The target is a DUF4286 family protein from Gammaproteobacteria, possibly just one domain of it.

Target sequence: MKSGKKTQTAYLIAFTNPLPGKEDEYNQWYDKVHLKEVVAIDGFISGRRFKLAPHQMGGAEHQYRYMVMYEVESGKSKTIIEKLVATMPGMRIDPVVDLAESPNFLVESIGDRYLK

Starting antibody Fv, with heavy and light chains each numbered sequentially: VH: EVQLQESGPSLVKPSQTLSLTCSVTGDSVDVGLWSWIRKFPGNKLEYMGYINLEGDTYYHPSLKSRISITRDTSKNQYYLQLNSVTTEDTATYYCASEIQYVWGAGTTVTVSS VL: DIVLTQSPATLSVTPGDSVSLSCRASQSVHQILHWYQQKSHESPRLLIKYVRKRMSGIPSRFSGSGSGTDFTLSINSVETEDFGMYFCQQGKSNPLTFGGGTKLEIK

Predicted starting complex, target first:
């Protein structure tokens, strides 16, 4: 299993929204502080933020306007959650993000990237 | 199904060492964050500390000189040791999983002559 | 240490009443404030995370509000199974701390 680790990918995918009226502060905090703090956690490799695109299937309304994809070490999903929980009290979390509605998902690849 | 169960003495004399065991079923102690919390008479709760997968510990600053949290992965257990106890250490002691949000039933320890 | 002060210490009510339990922090914890319930002879149970997110299986009569330093747990139409202790807990800074608790008891 571990011999294929270099070809396997894993991600922590997190969805958040800014608190009402705090979108500029939320983006500044995420870009300048939060992304760096999370990527610095052992087992994280990189992170990239996304904004909901203006055109969507099935209409324009979606619950979350922002997403981040963190690449994490494959085969260590159990330890990634542990590291997040242990690090959280030391993180700078500005009062700009809705933490109550902040789902995240750890995912592992199950196939090779298919290229056209 | 994660379950945690505390065990150990119910009575300890002042100046002695309190030693408690948490037995875990349904999950492995070699991964995760495994903590001890205590509830004093009068219902005050205190977060005592935890042990992580690497064996690293965090301890409440007020306990740091006399607390030790360790584990034995072959028995799937982790332990609390609290040195030099006084009557102020009388409490119900809980073990808990910080990731699964599951607590043991608790064990009451009285420190008394 | 961040001190959490819960009030009242005891709240005596009749089933069907609606109640509010207060938790005030000595410094801002932003939204990193959680609520636990402990019934007699039971382990504490996490009710609400991050001020207002109910955990799975928690009835909708429980709700939370607040931010910064002032927080409220509300119970609409208290049921007999709701009697017990309620604790707030902050996760903003180590050491993690709990409030002194509010006892909800039958009148």
């Amino acid at each position: 299993m571990k011999s294929g680790k270099k070809t396997q990918t894993a991600y922590l995918i997190a969805f958040t929204n800014p608190l009402p009226g705090k979108e500029d502060e939320y983006n500044q905090w995420y870009d300048k502080v939060h992304l760096k703090e999370v990527v610095a956690i052992d087992g994280f490799i990189s992170g990239r933020r996304f904004k909901l695109a203006p055109h969507q299937m099935g209409g324009a309304e979606h619950q979350y306007r922002y997403m981040v994809m963190y690449e994490v070490e494959s085969g260590k999903s159990k330890t990634i959650i542990e590291k997040l929980v242990a690090t959280m009290p030391g993180m700078r979390i500005d009062p700009v993000v809705d933490l109550a509605e902040s789902p995240n998902f750890l995912v592992e690849s199950i196939g090779d990237r298919y290229l056209k | 199904e994660v379950q945690l169960q505390e065990s150990g003495p119910s009575l300890v004399k002042p100046s002695q060492t309190l030693s408690l065991t948490c037995s875990v079923t349904g999950d492995s102690v070699d991964v995760g964050l495994w903590s001890w919390i205590r509830k004093f008479p009068g219902n005050k709760l205190e977060y005592m500390g935890y042990i992580n997968l690497e064996g690293d510990t965090y301890y409440h600053p007020s306990l740091k000189s006399r607390i030790s949290i360790t584990r034995d992965t072959s028995k799937n257990q982790y332990y609390l040791q609290l040195n030099s106890v006084t009557t102020e250490d009388t409490a119900t002691y809980y073990c808990a999983s910080e990731i699964q949000y599951v607590w043991g039933a608790g064990t009451t320890v009285t420190v008394s002559s | 240490d961040i001190v959490l002060t819960q009030s009242p210490a005891t709240l005596s009510v009749t089933p069907g009443d609606s109640v509010s339990l207060s938790c005030r922090a000595s410094q801002s914890v932003h939204q990193i404030l959680h609520w636990y319930q402990q019934k007699s002879h039971e382990s504490p149970r996490l009710l609400i995370k991050y001020v207002r997110k109910r955990m799975s299986g928690i009835p909708s009569r429980f709700s939370g509000s607040g931010s910064g330093t002032d927080f409220t747990l509300s119970i609409n139409s208290v049921e007999t199974e709701d009697f017990g202790m309620y604790f707030c807990q902050q996760g903003k800074s180590n050491p993690l701390t709990f409030g002194g608790g509010t006892k909800l008891e039958i009148k």

All structures and effects on binding described here are computed, not measured.

## Heavy E98N

Heavy Glu98, in CDR-H3, only grazes target Val85. Is the E98N variant expected to enhance affinity, reduce it or be neutral?

Prediction: Strongly affinity-reducing. No reliable bound arrangement emerges, and the starting design remains the template, the best design so far. One faint contact does not explain such a loss; the glutamate may support the antibody's own loop structure.

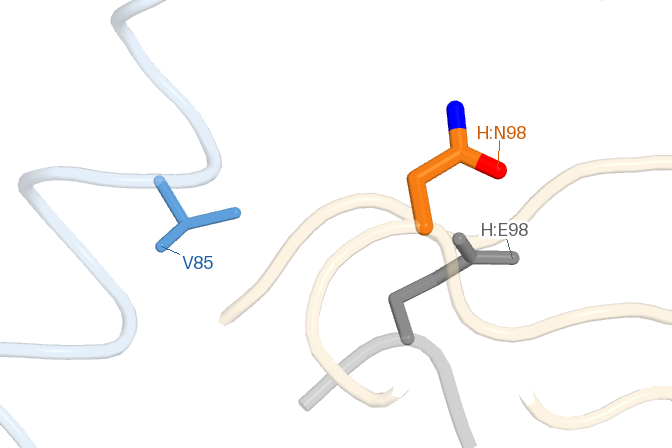
Heavy E98N near target Val85, with the old side chain in gray, the new one in orange and the target in blue. Each close-up shows one of several predicted models, with close polar atoms joined by dashes; only those that persist from model to model count as bonds in the text.

## Light N94G

Light Asn94, in CDR-L3, rests against target Pro89. After N94G, how well is the antibody expected to bind?

Prediction: Probably less well than before. The variant cannot be placed on the target with confidence and is set aside. Glycine leaves no side chain to cover the proline and may also loosen the loop.

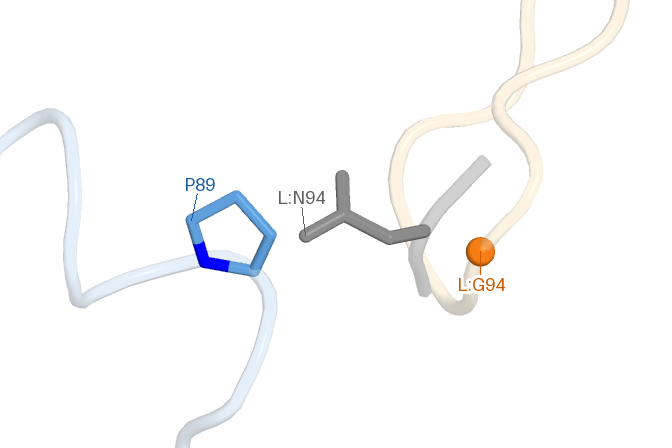
Light N94G beside target Pro89.

## Heavy L53K

Heavy Leu53, in CDR-H2, lies against Thr79 and Glu82 on a target helix. What happens to modelled binding with L53K?

Prediction: It gets weaker, so the template keeps leucine. Lys53 still touches Thr79 and its backbone hydrogen-bonds to Glu82, but no salt bridge forms. Heavy Glu54 also ends up near target Glu82. That meeting of like charges, along with a long side chain that may fit poorly, could account for the loss.

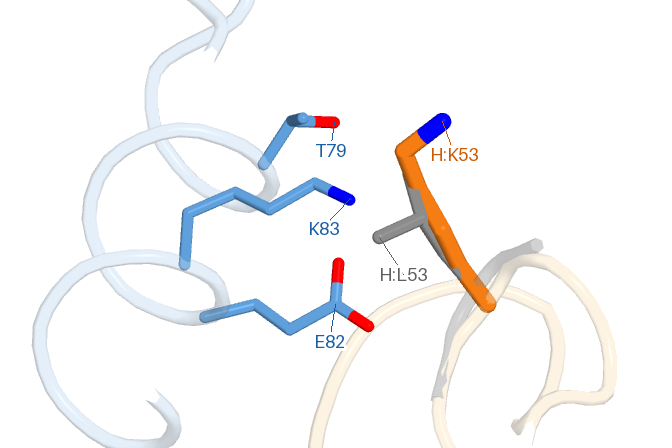
Heavy L53K with target Thr79, Glu82 and Lys83.

## Light G91S

Light Gly91, in CDR-L3, makes only marginal contact with target Pro89. With G91S, does the antibody become less sticky toward the target in the model?

Prediction: No, it becomes stickier, and this variant is the new template. Ser91 is just as marginal a contact, so the interface offers no direct explanation. Serine has less backbone freedom than glycine and may steady the loop.

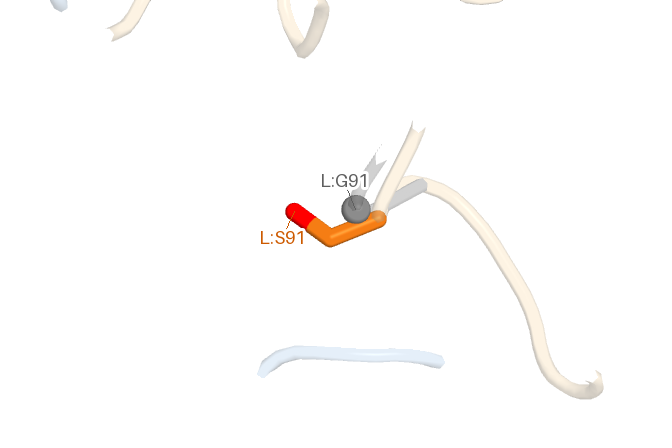
Light G91S, with no target residue close enough to be drawn.

## Light R52F

Light Arg52, in CDR-L2, forms a salt bridge with target Asp98 and leans on Ala100. Does the R52F variant gain or lose predicted affinity compared with the template?

Prediction: It loses a great deal and is discarded. The model finds no convincing complex. Phenylalanine could offer nonpolar contact to the alanine but cannot pair with the aspartate, which suggests that this acidic target loop needs a positive partner.

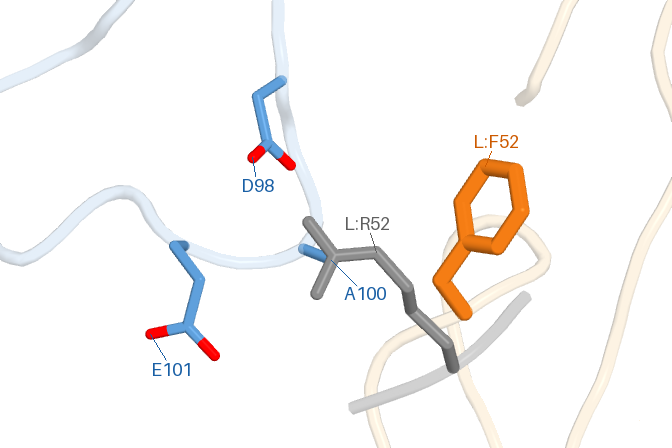
Light R52F with target Asp98, Ala100 and Glu101.

## Heavy I99L

Heavy Ile99, in CDR-H3, sits against target Glu82 in the current template. Would one anticipate the I99L variant to bind less well?

Prediction: No, comparable binding is anticipated, and isoleucine stays. Leu99 reaches target Lys78 and Val85 as well as Glu82, yet the wider contact brings no clear benefit. The two side chains match in size and hydrophobicity, so they probably fill the space similarly.

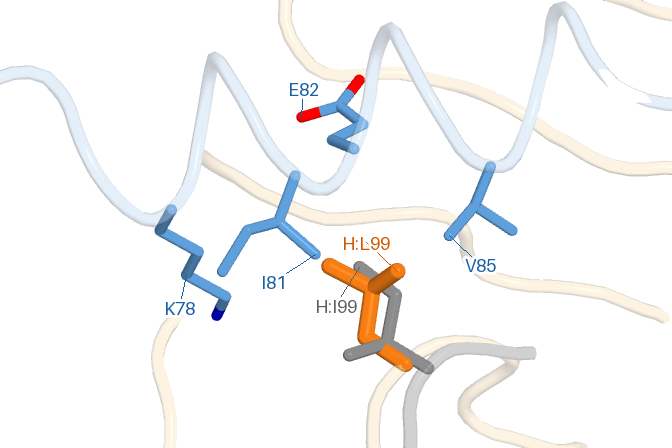
Heavy I99L with target Lys78, Ile81, Glu82 and Val85.

## Light Q31I

Light Gln31, in CDR-L1, brushes target Leu19, Val97, Asp98 and Leu99 in the template. Should Q31I be classed as enhancing, reducing or neutral for predicted affinity?

Prediction: Affinity-reducing, so glutamine is retained. Ile31 packs against target Leu99, but it cannot form side-chain hydrogen bonds. In the starting design, glutamine bonded to the backbone of target Val97 and Leu99, so a polar group may suit this stretch better, even though those bonds are absent from the template.

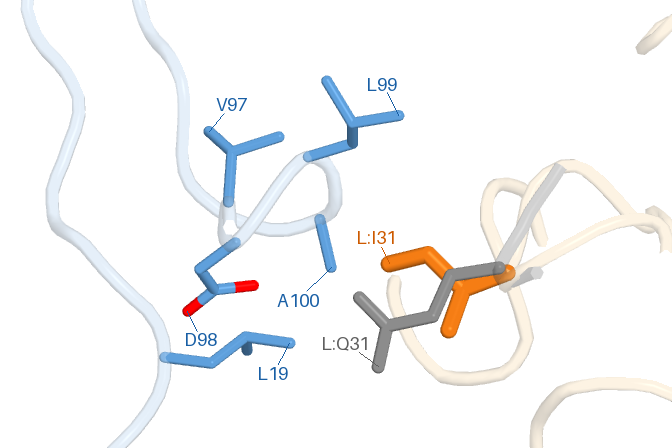
Light Q31I with target Leu19, Val97, Asp98, Leu99 and Ala100.

## Light Y50I

Light Tyr50, in CDR-L2, covers target Leu99 and Ala100. How well is the antibody expected to bind after Y50I?

Prediction: Probably far less well than before. No trustworthy binding mode is found, and the template is unchanged. Hydrophobicity alone appears insufficient here: a short, branched isoleucine probably cannot replace the reach and broad face of the aromatic ring.

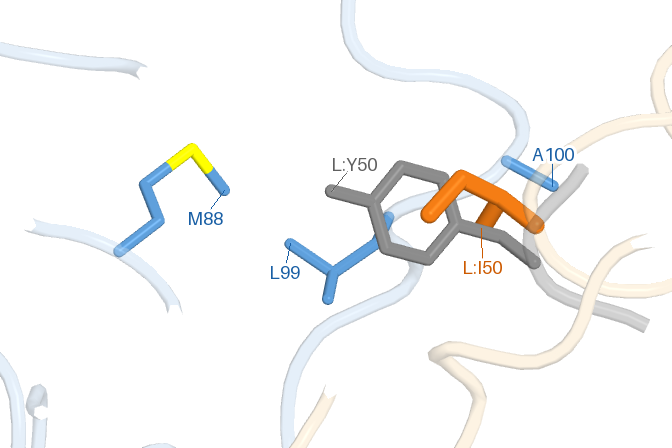
Light Y50I with target Met88, Leu99 and Ala100.

## Light H30D

Light His30, in CDR-L1, is packed against target Pro95. What happens to computed binding if we go with H30D?

Prediction: It weakens, and histidine stays. Asp30 only skims target Ile93 and Pro95. The likely costs are the loss of a ring against the proline and the addition of negative charge near a target loop that already carries Asp94 and Asp98.

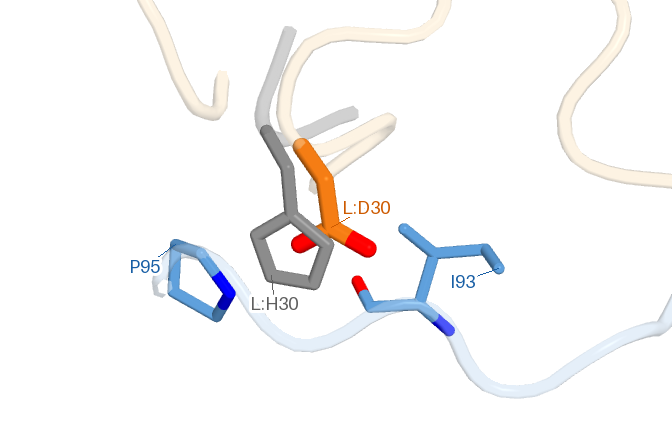
Light H30D with target Ile93 and Pro95.

## Light S93R

Light Ser93, in CDR-L3, lies at the fringe of target Pro89 and Gly90. Does S93R make the modelled antibody less sticky toward the target?

Prediction: No, it is about equally sticky, and the change is not adopted. Arg93 has the same faint contacts. Neither target residue offers a charge to pair with, so the longer side chain probably points into solvent.

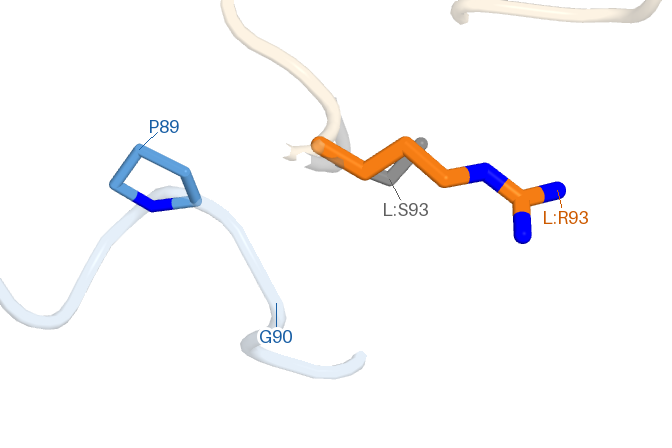
Light S93R near target Pro89 and Gly90.

## Heavy V31E

Heavy Val31, in CDR-H1, rests on Lys78 of the target helix. Relative to the template, is the V31E variant predicted to gain or lose affinity?

Prediction: It gains affinity and becomes the template. Glu31 keeps the packing and adds a salt bridge to Lys78, the likeliest source of the gain. Elsewhere, heavy Asn52 comes to rest on target Glu82, and light His30 hydrogen-bonds to the backbone of target Val97.

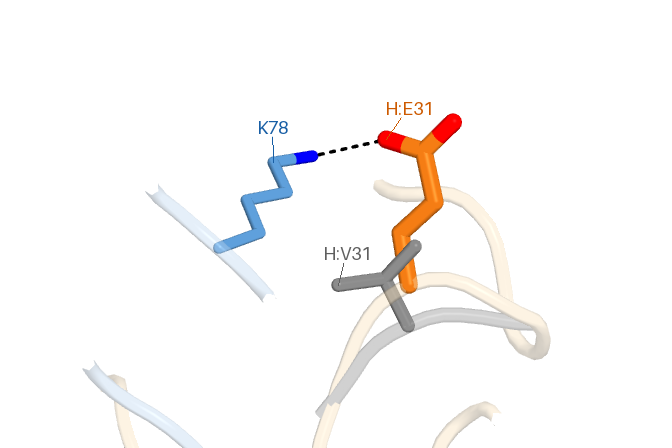
Heavy V31E beside target Lys78.

## Heavy L53S

Heavy Leu53 still contacts target Thr79 and Glu82. Would one anticipate weaker binding from the L53S variant than from the template?

Prediction: No, one would anticipate better binding, and Ser53 is carried forward. It hydrogen-bonds to Glu82 through both its hydroxyl and its backbone. The backbone of heavy Gly32 also bonds to Glu82, and heavy Tyr50 meets target Ala86.

In exchange, heavy Leu33 and Asn52 stop packing on Glu82, and heavy Asp27 loses a salt bridge to target Lys78. A small polar residue seems to let hydrogen-bond donors gather around Glu82 more effectively than leucine or lysine does.

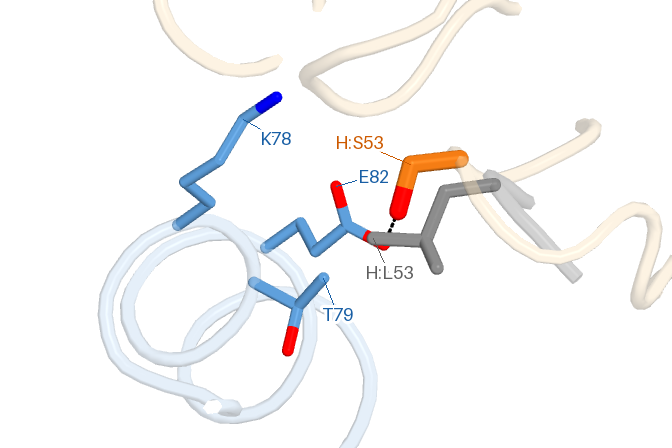
Heavy L53S with target Lys78, Thr79 and Glu82.

## Heavy L33S

Heavy Leu33, in CDR-H1, sits on Val85 and Ala86 of the target helix. Is L33S expected to be affinity-enhancing, affinity-reducing or neutral?

Prediction: Strongly affinity-reducing, so leucine remains. Ser33 loses both contacts and makes only a glancing one with target Glu82. Serine is probably too small and polar to cover this hydrophobic patch.

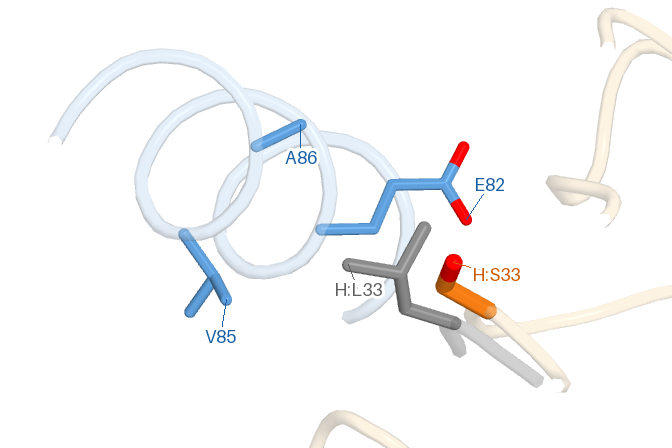
Heavy L33S with target Glu82, Val85 and Ala86.

## Heavy I99L on the current template

Heavy Ile99 now lies against target Ile81, Glu82 and Val85. After I99L in this setting, how well should the antibody bind?

Prediction: Probably about as well as before, and the template keeps isoleucine. Leu99 touches the same residues. This part of the helix appears to accept either shape of medium-sized aliphatic side chain.

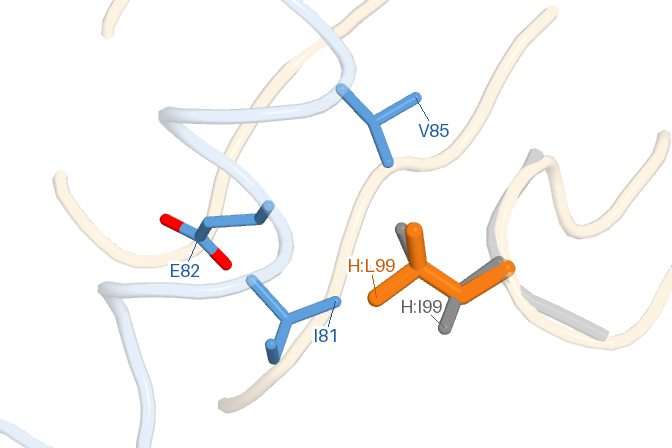
Heavy I99L with target Ile81, Glu82 and Val85.

## Light N94W

Light Asn94 continues to rest on target Pro89. What does N94W do to predicted binding?

Prediction: Very little; it is roughly unchanged, and asparagine is kept. Trp94 packs on target Pro89 and Ala86 and hydrogen-bonds to the Ala86 backbone. Heavy Asp27 gains a salt bridge to target Lys78, and the backbones of heavy Ser28 and Glu31 bond to that lysine, while heavy Ile99 loses its packing on target Glu82.

The added contacts bring no clear advantage. Taken with the glycine variant, this suggests that having a side chain against Pro89 matters more than having a large one.

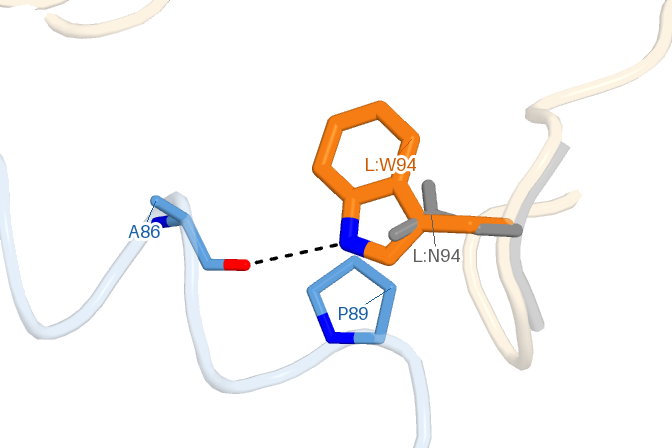
Light N94W with target Ala86 and Pro89.

## Heavy L33W

Heavy Leu33 spans target Val85 and Ala86 in the template. With L33W, is the antibody computed to become less sticky?

Prediction: Yes, much less sticky, and the variant is dropped. Trp33 keeps only the Ala86 contact. Heavy Gly32 loses its bond to target Glu82, heavy Tyr50 leaves Ala86, and light Lys92 loses its backbone bond to target Gly90.

A salt bridge gained between heavy Asp27 and target Lys78 does not compensate. The bulky ring probably pushes the surfaces out of alignment, so this site seems to need leucine's size as well as its hydrophobicity.

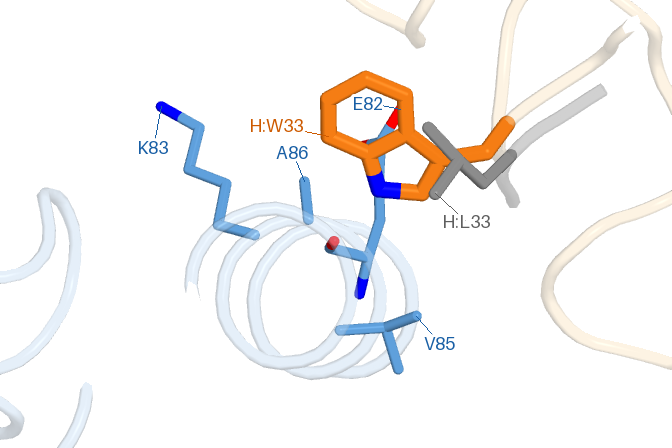
Heavy L33W with target Glu82, Lys83, Val85 and Ala86.

## Heavy G32I

Heavy Gly32, in CDR-H1, hydrogen-bonds to target Glu82 through its backbone. Does the G32I variant gain or lose modelled affinity against the template?

Prediction: It loses affinity, so glycine stays. Ile32 packs on target Lys78, but the backbone bond disappears. Heavy Asp27 pairs with Lys78 and heavy Leu33 touches Glu82, without making up the difference. Having no side chain may be what lets glycine bring the backbone close to the carboxylate.

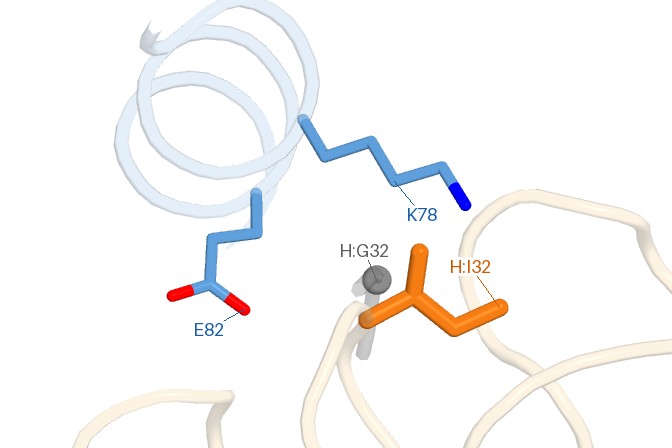
Heavy G32I with target Lys78 and Glu82.

## Light S93R on the current template

Light Ser93 remains only loosely in touch with target Pro89 and Gly90. Would one anticipate S93R to bind less well than the present template?

Prediction: No, similar binding is anticipated, and serine is kept. Arg93 again only grazes those residues, consistent with an edge position that contributes little through its side chain.

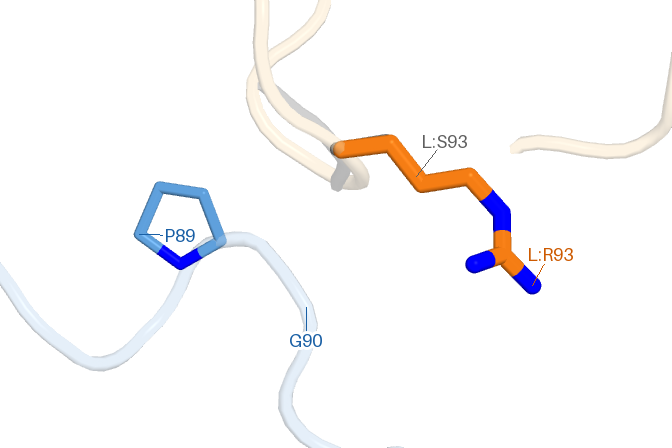
Light S93R next to target Pro89 and Gly90.

## The resulting design

The best design carries light G91S, heavy V31E and heavy L53S. It is predicted to bind far better than the starting antibody, with a confidently modelled interface.

Its sequence: VH: EVQLQESGPSLVKPSQTLSLTCSVTGDSVDEGLWSWIRKFPGNKLEYMGYINSEGDTYYHPSLKSRISITRDTSKNQYYLQLNSVTTEDTATYYCASEIQYVWGAGTTVTVSS VL: DIVLTQSPATLSVTPGDSVSLSCRASQSVHQILHWYQQKSHESPRLLIKYVRKRMSGIPSRFSGSGSGTDFTLSINSVETEDFGMYFCQQSKSNPLTFGGGTKLEIK

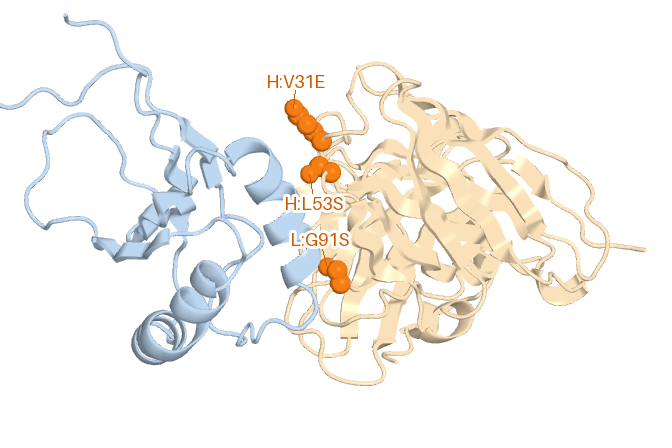
The whole final complex, with the target in pale blue, the antibody in pale orange and the side chains that differ from the start as orange spheres.

## What does this target want from a binder?

Along the target helix, the predictions favor an acidic residue at heavy 31 to pair with Lys78, and a small hydroxyl at heavy 53 with glycine at heavy 32 to hydrogen-bond to Glu82. The nonpolar face is best served by leucine at heavy 33, over Val85 and Ala86, and by isoleucine or leucine at heavy 99, against Ile81 and Val85. Heavy Glu54 pairs with target Lys83 but lies near target Asp42, an untested trade-off.

Along the target loop, they favor positive charge at light Arg52 for Asp98, an aromatic ring at light Tyr50 over Leu99 and Ala100, histidine at light 30 against Pro95, and a polar residue at light 31. Target Pro89 takes either asparagine or tryptophan at light 94, while light 93 tolerates serine or arginine. Light Ile32, Lys53 and Leu96 also make contact, with target Ile93 and Leu99, Ala100 and Glu101, and Pro89 respectively, though none was varied. Heavy Glu98 and light Ser91 are favored despite having little contact with the target.

The largest predicted losses come from replacing heavy Glu98 with asparagine, removing the charge at light 52 or the ring at light 50, and making heavy 33 much smaller or larger. The predictions also disfavor lysine at heavy 53, isoleucine at heavy 32 or light 31, aspartate at light 30 and glycine at light 94.